The target is competence protein ComK from Rossellomorea marisflavi.

Target sequence: MKKFEVLITERTAAIYPSYDGVHQSKVVDCSGEVTYSKKTVKEVLEESCIVHGSDYKGRIRAVRRVLSYDRKTPLLVSLMDYILAIPTQSPDNDDCIWLFCRHVHSTTVACGKTFVHFTNGLKMEVNCSYDVLHRQLQRGAVTMNYFSRYPRPHGAKN

Starting binder sequence: NEIKDLFEALLELFFERNGKNSPFFQFLYKTMREKLEEALKDGDDEEMYELVFQVLKFIRRMR

Predicted complex (target, then binder):
């Protein structure tokens, strides 16, 4: 049986690129613990979907089809554990940061820079505008609301 | 309306626990309230109960 390292859990707050010359990605959890990986951000997310009983491409495709999203579509890693992440950039961008919505406490702007404040007290600059960040958080909330409910036939009756 | 009152009480609990400053939880709250208002207008009690259960699941699984 092939073993997967479990890096993404319900405690995960963010995953983003590491630029230390040794690792490819950095995972931060809601307690402030940091884990480095030699796998890229996208590779970690793809494997995490598998560990949680899903498929990355299938999750993205479902959200796109149902909610008519396209670029920067939210990723529902686990429906059961409510693990949902939003990207700050296209996932194909090597600088893409993924934020796990449930652990976002607040957002601020200072000197033209946009920051996320996590529930663990960590403050992190993000590489997108305040408006993009809020749109992504809104899309995450809509995605969570839609997929956390039993599907009802569309247009059945009122 | 008893279902509406229950939903609002639970949603207030959820909002207090998860922070009024969080844009994600504010959008989640707004979306659920919009669905409640639509359900009330349509007299859709089943939808109102589903919204109550959804808030309970969020309280259980989300901070």
């Amino acid at each position: 049986m092939k073993k997967f390292e479990v890096l993404i859990t319900e405690r995960t707050a963010a995953i983003y690129p590491s630029y230390d010359g040794v690792h490819q990605s950095k995972v931060v959890d809601c307690s402030g613990e940091v884990t480095y990986s030699k796998k890229t951000v996208k590779e970690v997310l793809e494997e995490s979907c598998i560990v949680h009983g899903s498929d990355y491409k299938g999750r993205i495709r479902a959200v796109r089809r149902v909610l008519s999203y396209d670029r920067k579509t939210p990723l529902l890693v686990s429906l059961m554990d409510y693990i949902l992440a939003i990207p700050t950039q296209s996932p194909d961008n090597d600088d893409c940061i993924w934020l796990f919505c449930r652990h976002v406490h607040s957002t601020t702007v200072a000197c033209g820079k946009t920051f996320v404040h996590f529930t663990n007290g960590l403050k992190m600059e993000v590489n997108c505008s305040y408006d993009v960040l809020h749109r992504q958080l809104q899309r995450g909330a809509v995605t969570m609301n839609y997929f956390s409910r039993y599907p009802r036939p569309h247009g059945a009756k009122n | 309306n008893e279902i509406k009152d229950l939903f609002e009480a639970l949603l207030e609990l959820f909002f207090e626990r998860n922070g009024k400053n969080s844009p994600f939880f504010q959008f989640l709250y707004k979306t659920m309230r919009e669905k409640l208002e639509e359900a009330l207008k349509d007299g859709d009690d089943e939808e109102m109960y589903e919204l109550v259960f959804q808030v309970l699941k969020f309280i259980r699984r989300m901070r």

All structures and binding effects described here are computed estimates, and none has been tested by experiment.

What does N21Q/F58Q, in a loop and the third helix of the binder, do to the starting design?

Result: The variant is predicted to bind more tightly and becomes the parent. Gln21 adds a hydrogen bond to target His105, which Asn21 only rested against. Gln58 gives up Phe58's contact with target Met144 but hydrogen-bonds to Tyr82 and Ser148. Amides plausibly suit these polar partners, though either substitution could account for the gain.

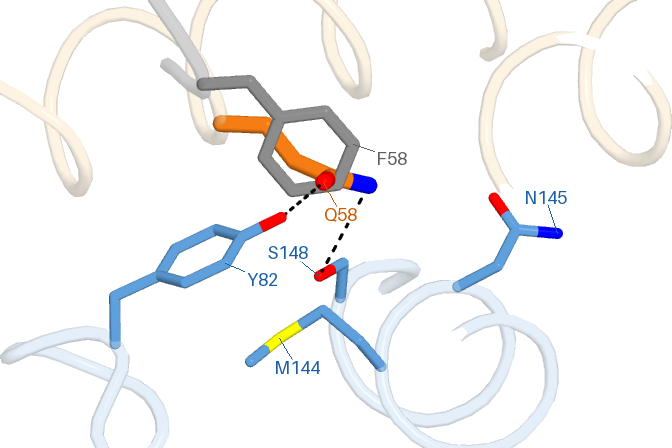
F58Q beside target Tyr82, Met144, Asn145 and Ser148, with the old side chain gray, the new one orange and the target blue. Here and below, any dashes link polar atoms that lie close in one sampled model; the text follows the consensus of the predictions, so the two can differ.

How does L28H/K57V, in the binder's second and third helices, compare with this parent?

Result: Predicted binding is much weaker. His28 hydrogen-bonds to target Tyr82 and Asn145 but loses Leu28's packing against Ala141, while binder Gln58 loses its own bond to Tyr82. Val57 drops the faint contacts of Lys57. The polar imidazole may disturb its neighbors more than it helps.

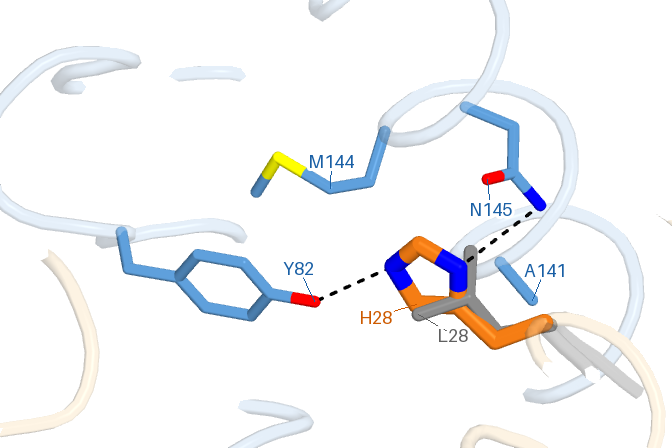
L28H with target Tyr82, Ala141, Met144 and Asn145.

What follows from F14L/M62E, in the binder's first and third helices?

Result: The pair is predicted to be highly damaging. Met62 lies against target Tyr82 and Arg102 and Phe14 grazes Tyr82, whereas neither replacement keeps a steady contact. Binder Phe24 also parts from target Tyr82 and Leu84. A carboxylate is probably a poor substitute for methionine's flexible, nonpolar chain here.

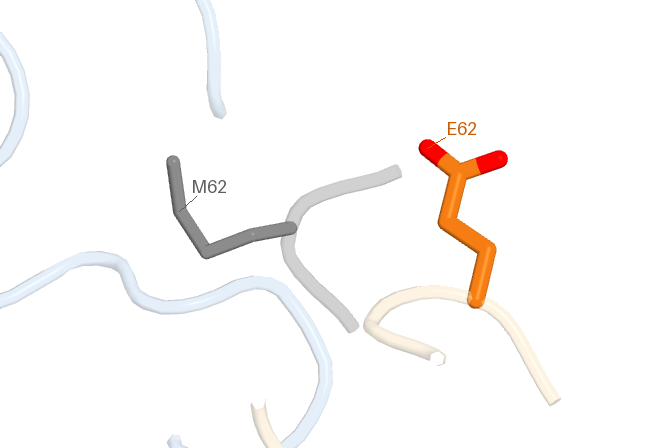
M62E, with the old binder overlaid on the new pose and no target residue near enough to draw.

What happens when E47K/E50L replaces two acidic residues on the binder's third helix?

Result: The substitutions are predicted to be tolerated, with essentially no change, and the parent stays. Glu47's salt bridges to target Arg149 and Arg152 disappear, as does Glu50's to Arg152. Leu50 instead packs against Tyr150 and Arg152, and binder Phe53 and Lys57 settle against Tyr150, which may offset the loss.

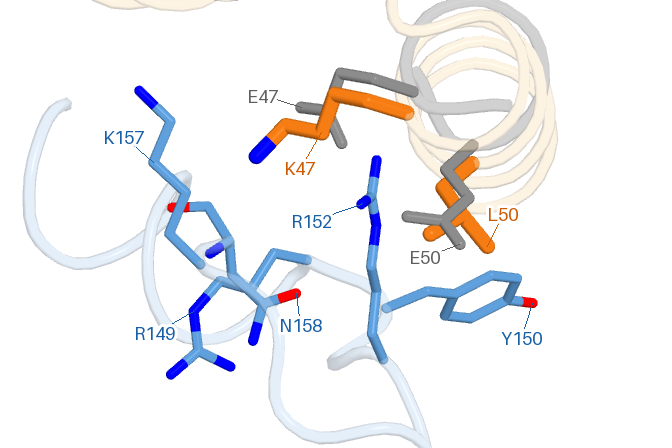
E47K/E50L with target Arg149, Tyr150, Arg152, Lys157 and Asn158.

How does F24W/L28V/E47I/R61E, spread over the binder's second and third helices, fare?

Result: It is predicted to bind far more weakly, and its position on the target is uncertain. In the parent, Phe24 sits among target Tyr82, Leu84, Cys101, Gly140, Ala141 and Met144, a pocket that tryptophan may overfill. Leu28's packing, Glu47's salt bridges and Arg61's contacts with target Leu79, Met80 and Tyr82 are also at stake, so the cause is unresolved.

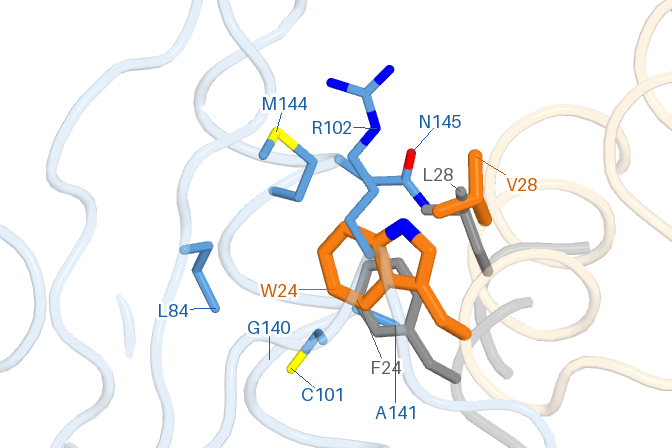
F24W/L28V with target Leu84, Cys101, Arg102, Gly140, Ala141, Met144 and Asn145.

What is the effect of E50D/M62W, both on the binder's third helix?

Result: Much weaker binding is predicted. Asp50 preserves the salt bridge to target Arg152, but Trp62 leaves Tyr82 and only brushes Arg102. Binder Phe24 and Phe25 lose packing too, suggesting that the rigid indole fits poorly where methionine lay.

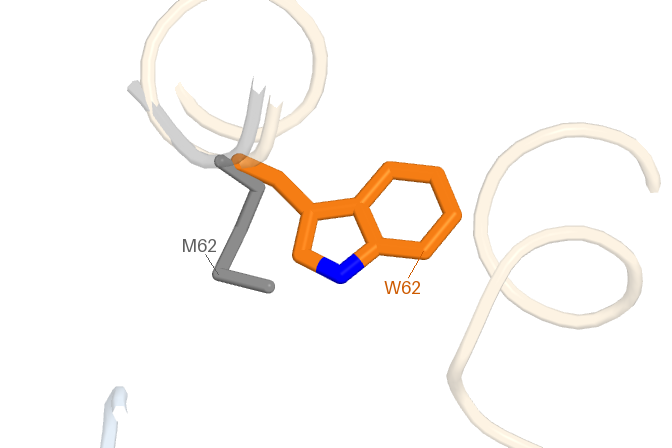
M62W, with the old binder overlaid on the new pose and no target residue within drawing range.

How does the binder respond to F25L/L28F/M32I in its second helix, together with E50I?

Result: This combination is predicted to be severely damaging. Leu25 loses Phe25's contact with target Arg102, and Phe28 trades Ala141 for Met144. Ile32, like Met32, hardly reaches Asn145, while Ile50 exchanges a salt bridge for packing along Arg149, Tyr150 and Arg152. Moving aromatic bulk from position 25 to 28 may spoil the helix's fit.

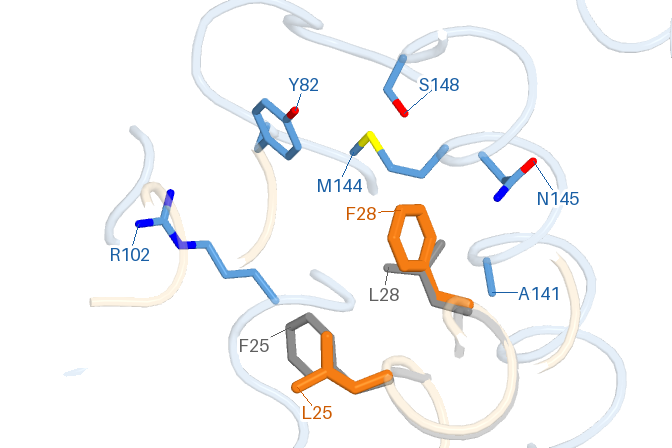
F25L/L28F with target Tyr82, Arg102, Ala141, Met144, Asn145 and Ser148.

What comes of replacing two binder glutamines with Q21K/Q54V?

Result: The variant is predicted to bind more weakly. Lys21 still touches target His105, but without the hydrogen bond. Val54 keeps the packing against Ser148 and Arg149 yet cannot reproduce Gln54's bonds to the side chain and backbone of Asn145. These lost polar links are a likely cause.

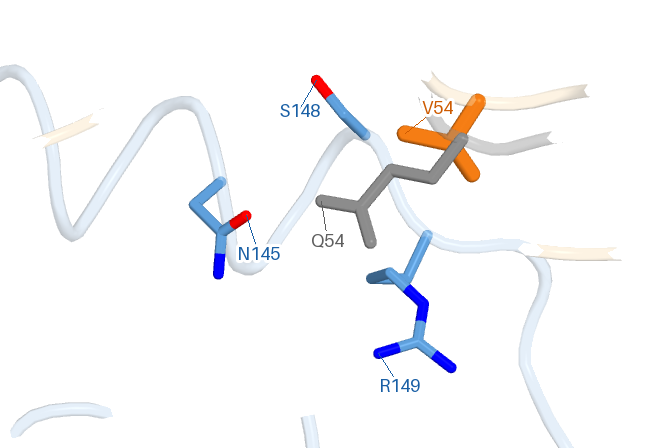
Q54V with target Asn145, Ser148 and Arg149.

Where does Q21K/E50Q/R61E/M62F, in the binder's loop and third helix, stand against the parent?

Result: It is predicted to bind much more weakly. Lys21 scarcely meets target His105, Gln50 swaps the Arg152 salt bridge for a bond to Tyr150's backbone, and Glu61 loses Leu79 and Met80. Phe62 keeps methionine's partners and adds Met144, but binder Phe24 loses Tyr82 and Leu84, so the new ring may compete for space.

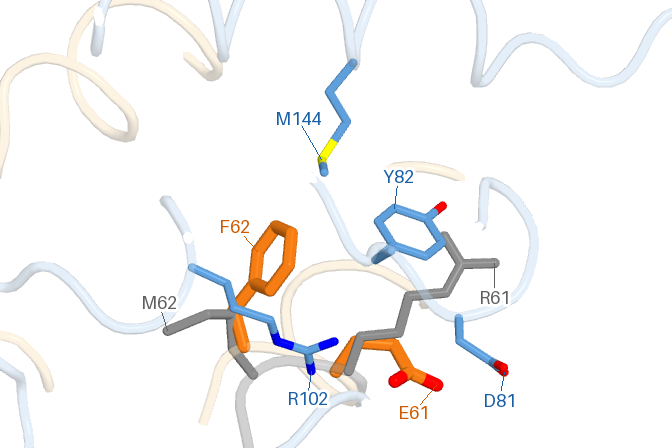
R61E/M62F with target Asp81, Tyr82, Arg102 and Met144, the old binder overlaid on the new pose.

What does S22N/L28V do in the binder's loop and adjoining second helix?

Result: The pair is predicted to be advantageous, giving a new parent. Asn22 retains serine's bonds to the backbone of target Val104 and His105, adds one to the backbone of Cys101, and packs on Val104. Val28 stays against Ala141 and bonds to Asn145 through its backbone. Its smaller size may let the helix sit closer, since binder Phe25 now reaches target Tyr82, and Met32 and Gln58 engage Asn145.

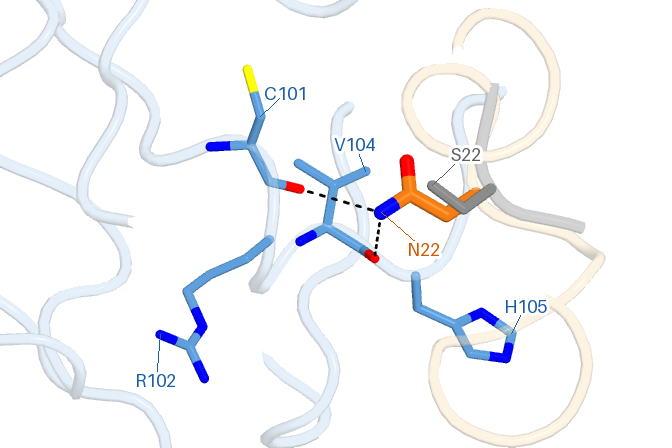
S22N with target Cys101, Arg102, Val104 and His105.

How does E47F/E50Q, on the binder's third helix, alter the picture?

Result: Predicted binding is far weaker, with no reliable placement of the binder. Phenylalanine cannot form Glu47's salt bridges to target Arg149 and Arg152, while Glu50 was only marginally in contact. Losing both acids was tolerated in E47K/E50L, so charge alone does not explain this outcome.

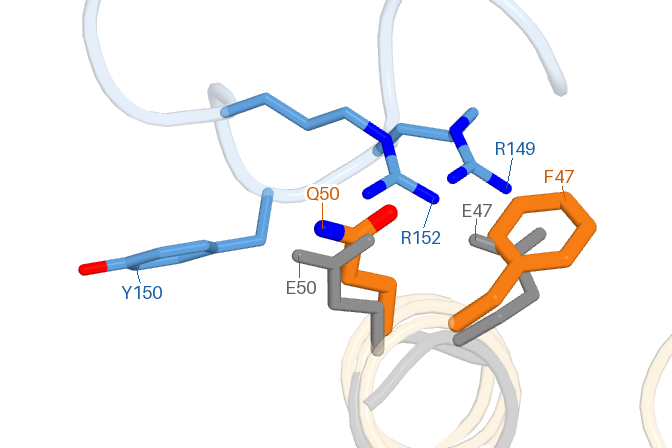
E47F/E50Q with target Arg149, Tyr150 and Arg152, the variant overlaid on the earlier design's pose.

What happens when F53I/Q58Y moves an aromatic ring along the binder's third helix?

Result: Binding is predicted to be weaker. Ile53 loses Phe53's contact with target Tyr150. Tyr58 reaches Met144 and bonds to Asn145 and Ser148, but lacks Gln58's hydrogen bond to Tyr82, from which binder Phe24 and Phe25 also separate. As with the original Phe58, a ring here may keep Phe24 away from that tyrosine.

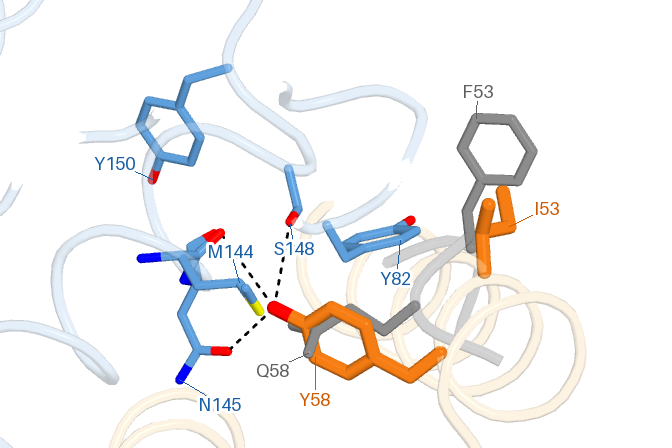
F53I/Q58Y with target Tyr82, Met144, Asn145, Ser148 and Tyr150.

What is the outcome of L13Y/T31S/E50Q/K57R, which touches all three binder helices?

Result: The variant is predicted to bind more tightly and takes over as parent. Lys57 only skimmed the target, whereas Arg57 hydrogen-bonds to the backbone of Ser148, Arg149 and Tyr150 and packs against Tyr150 and Pro151. Guanidinium is well suited to exposed carbonyls at a helix end. Positions 13, 31 and 50 make little or no contact before or after, so Arg57 is the likeliest contributor, though it is not tested alone.

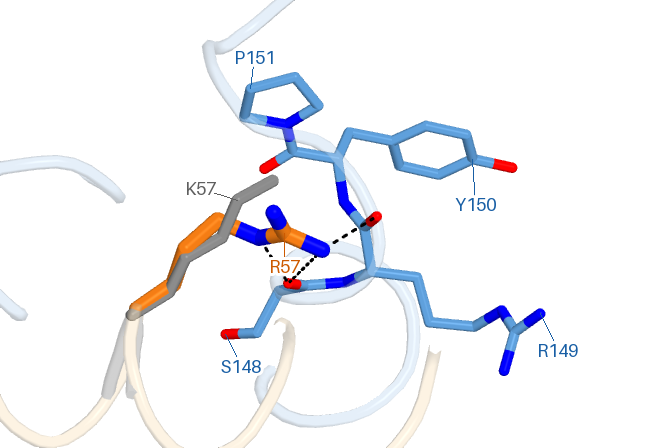
K57R with target Ser148, Arg149, Tyr150 and Pro151.

How does F27Y/K35M, on the binder's second helix, compare?

Result: It is predicted to be damaging. Tyr27 keeps Phe27's packing against target Leu137 and Gln138 and adds a hydrogen bond to His134. Met35 touches Arg149, where Lys35 had no steady partner. These added contacts do not explain the weaker prediction.

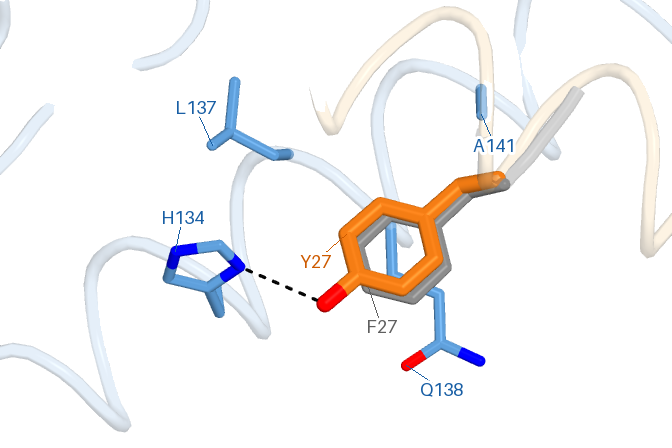
F27Y with target His134, Leu137, Gln138 and Ala141.

What does F24S/Q54Y do to the binder's second and third helices?

Result: The variant is predicted to bind far more weakly, and modeling finds no dependable pose. Serine is too small to fill Phe24's largely nonpolar pocket, and tyrosine replaces the amide with which Gln54 bonds to the backbone of target Asn145. Either change could unseat the binder.

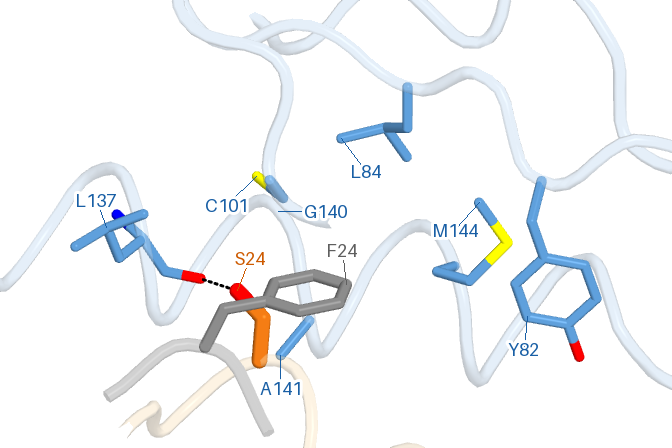
F24S with target Tyr82, Leu84, Cys101, Leu137, Gly140, Ala141 and Met144.

What follows when N22F/R61F puts phenylalanine in the binder's loop and near its C-terminus?

Result: Weaker binding is predicted. Phe22 rests on target His105 and Thr119 but loses Asn22's bonds to the backbone of Cys101, Val104 and His105. Phe61 keeps the packing against Leu79, Met80 and Tyr82 without Arg61's bonds to the backbone of Tyr150 and Pro151. Packing apparently does not make up for these hydrogen bonds.

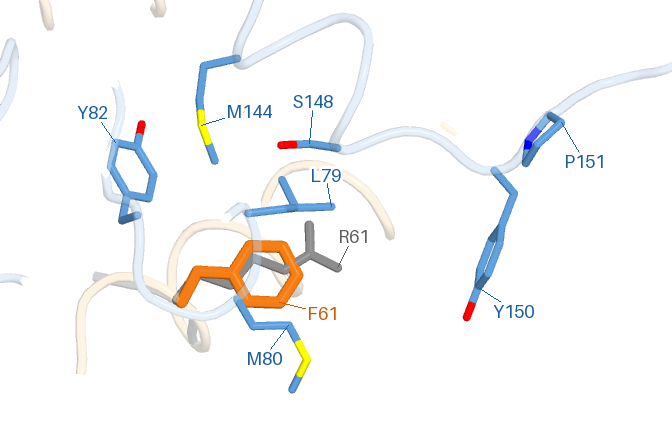
R61F with target Leu79, Met80, Tyr82, Met144, Ser148, Tyr150 and Pro151.

How does N22L/F24R/Q50D/R61K, across the binder's loop and second and third helices, fare?

Result: The set is predicted to be highly damaging, leaving the pose uncertain. Arg24 would bring a charge into the nonpolar pocket, Leu22 lacks an amide for bonding to the target backbone, and Lys61 has fewer hydrogen-bond donors than arginine. Position 50 had little contact to lose. The individual effects cannot be separated.

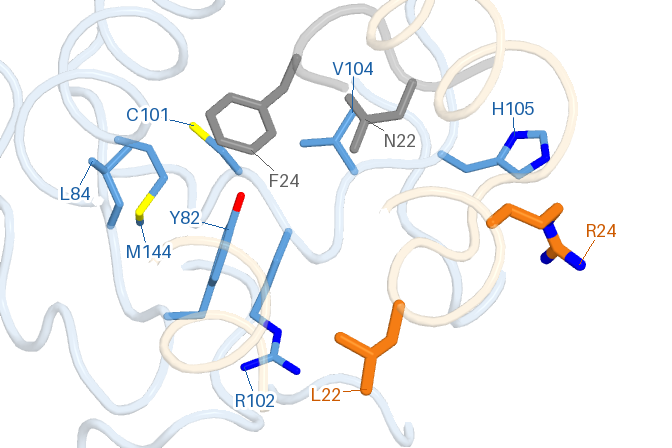
N22L/F24R with target Tyr82, Leu84, Cys101, Arg102, Val104, His105 and Met144, the variant overlaid on the earlier design's pose.

The best design overall carries L13Y/N21Q/S22N/L28V/T31S/E50Q/K57R/F58Q. It has a confidently modeled interface and is predicted to bind much more tightly than the starting design.

Final binder sequence: NEIKDLFEALLEYFFERNGKQNPFFQFVYKSMREKLEEALKDGDDEEMYQLVFQVLRQIRRMR

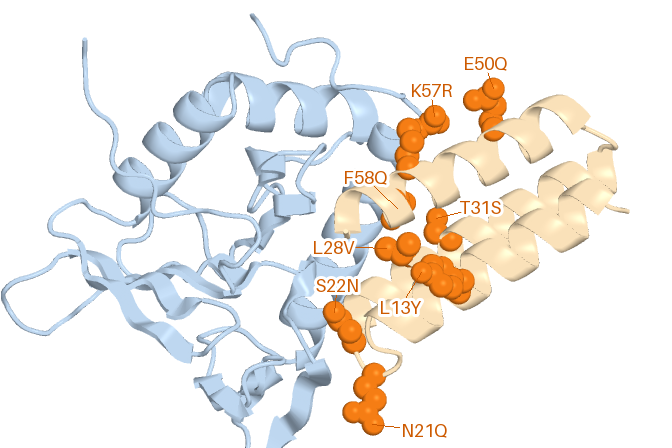
The whole final complex, with the target pale blue, the binder pale orange and side chains that differ from the start as orange spheres.

The predictions favor a binder with a closely fitted nonpolar center. Binder Phe24 fills the pocket formed by target Tyr82, Leu84, Cys101, Gly140 and Ala141. Around it, Pro23 and Phe27 cover target Leu137, a compact Val28 meets Ala141, and Phe25 and a flexible Met62 lie against Tyr82 and Arg102.

At the rim, the predictions favor hydrogen-bonding side chains, often directed at the target's backbone. Binder Gln21 and Asn22 hold target Cys101, Val104 and His105, while Gln54 and Gln58 engage Asn145 and Tyr82. Arg57 and Arg61 bind the stretch from target Ser148 to Pro151. Binder Glu47 pairs with target Arg149, although salt bridges in this area appear replaceable.

The predictions disfavor variants that replace Phe24 or Met62, put rings at binder positions 28 or 58, or trade the polar residues at 22, 54 and 61 for nonpolar ones. Because every substitution comes with others, these preferences are inferences from combinations. Extra contacts alone do not ensure tighter predicted binding, especially when they come at the cost of Phe24's fit against target Tyr82.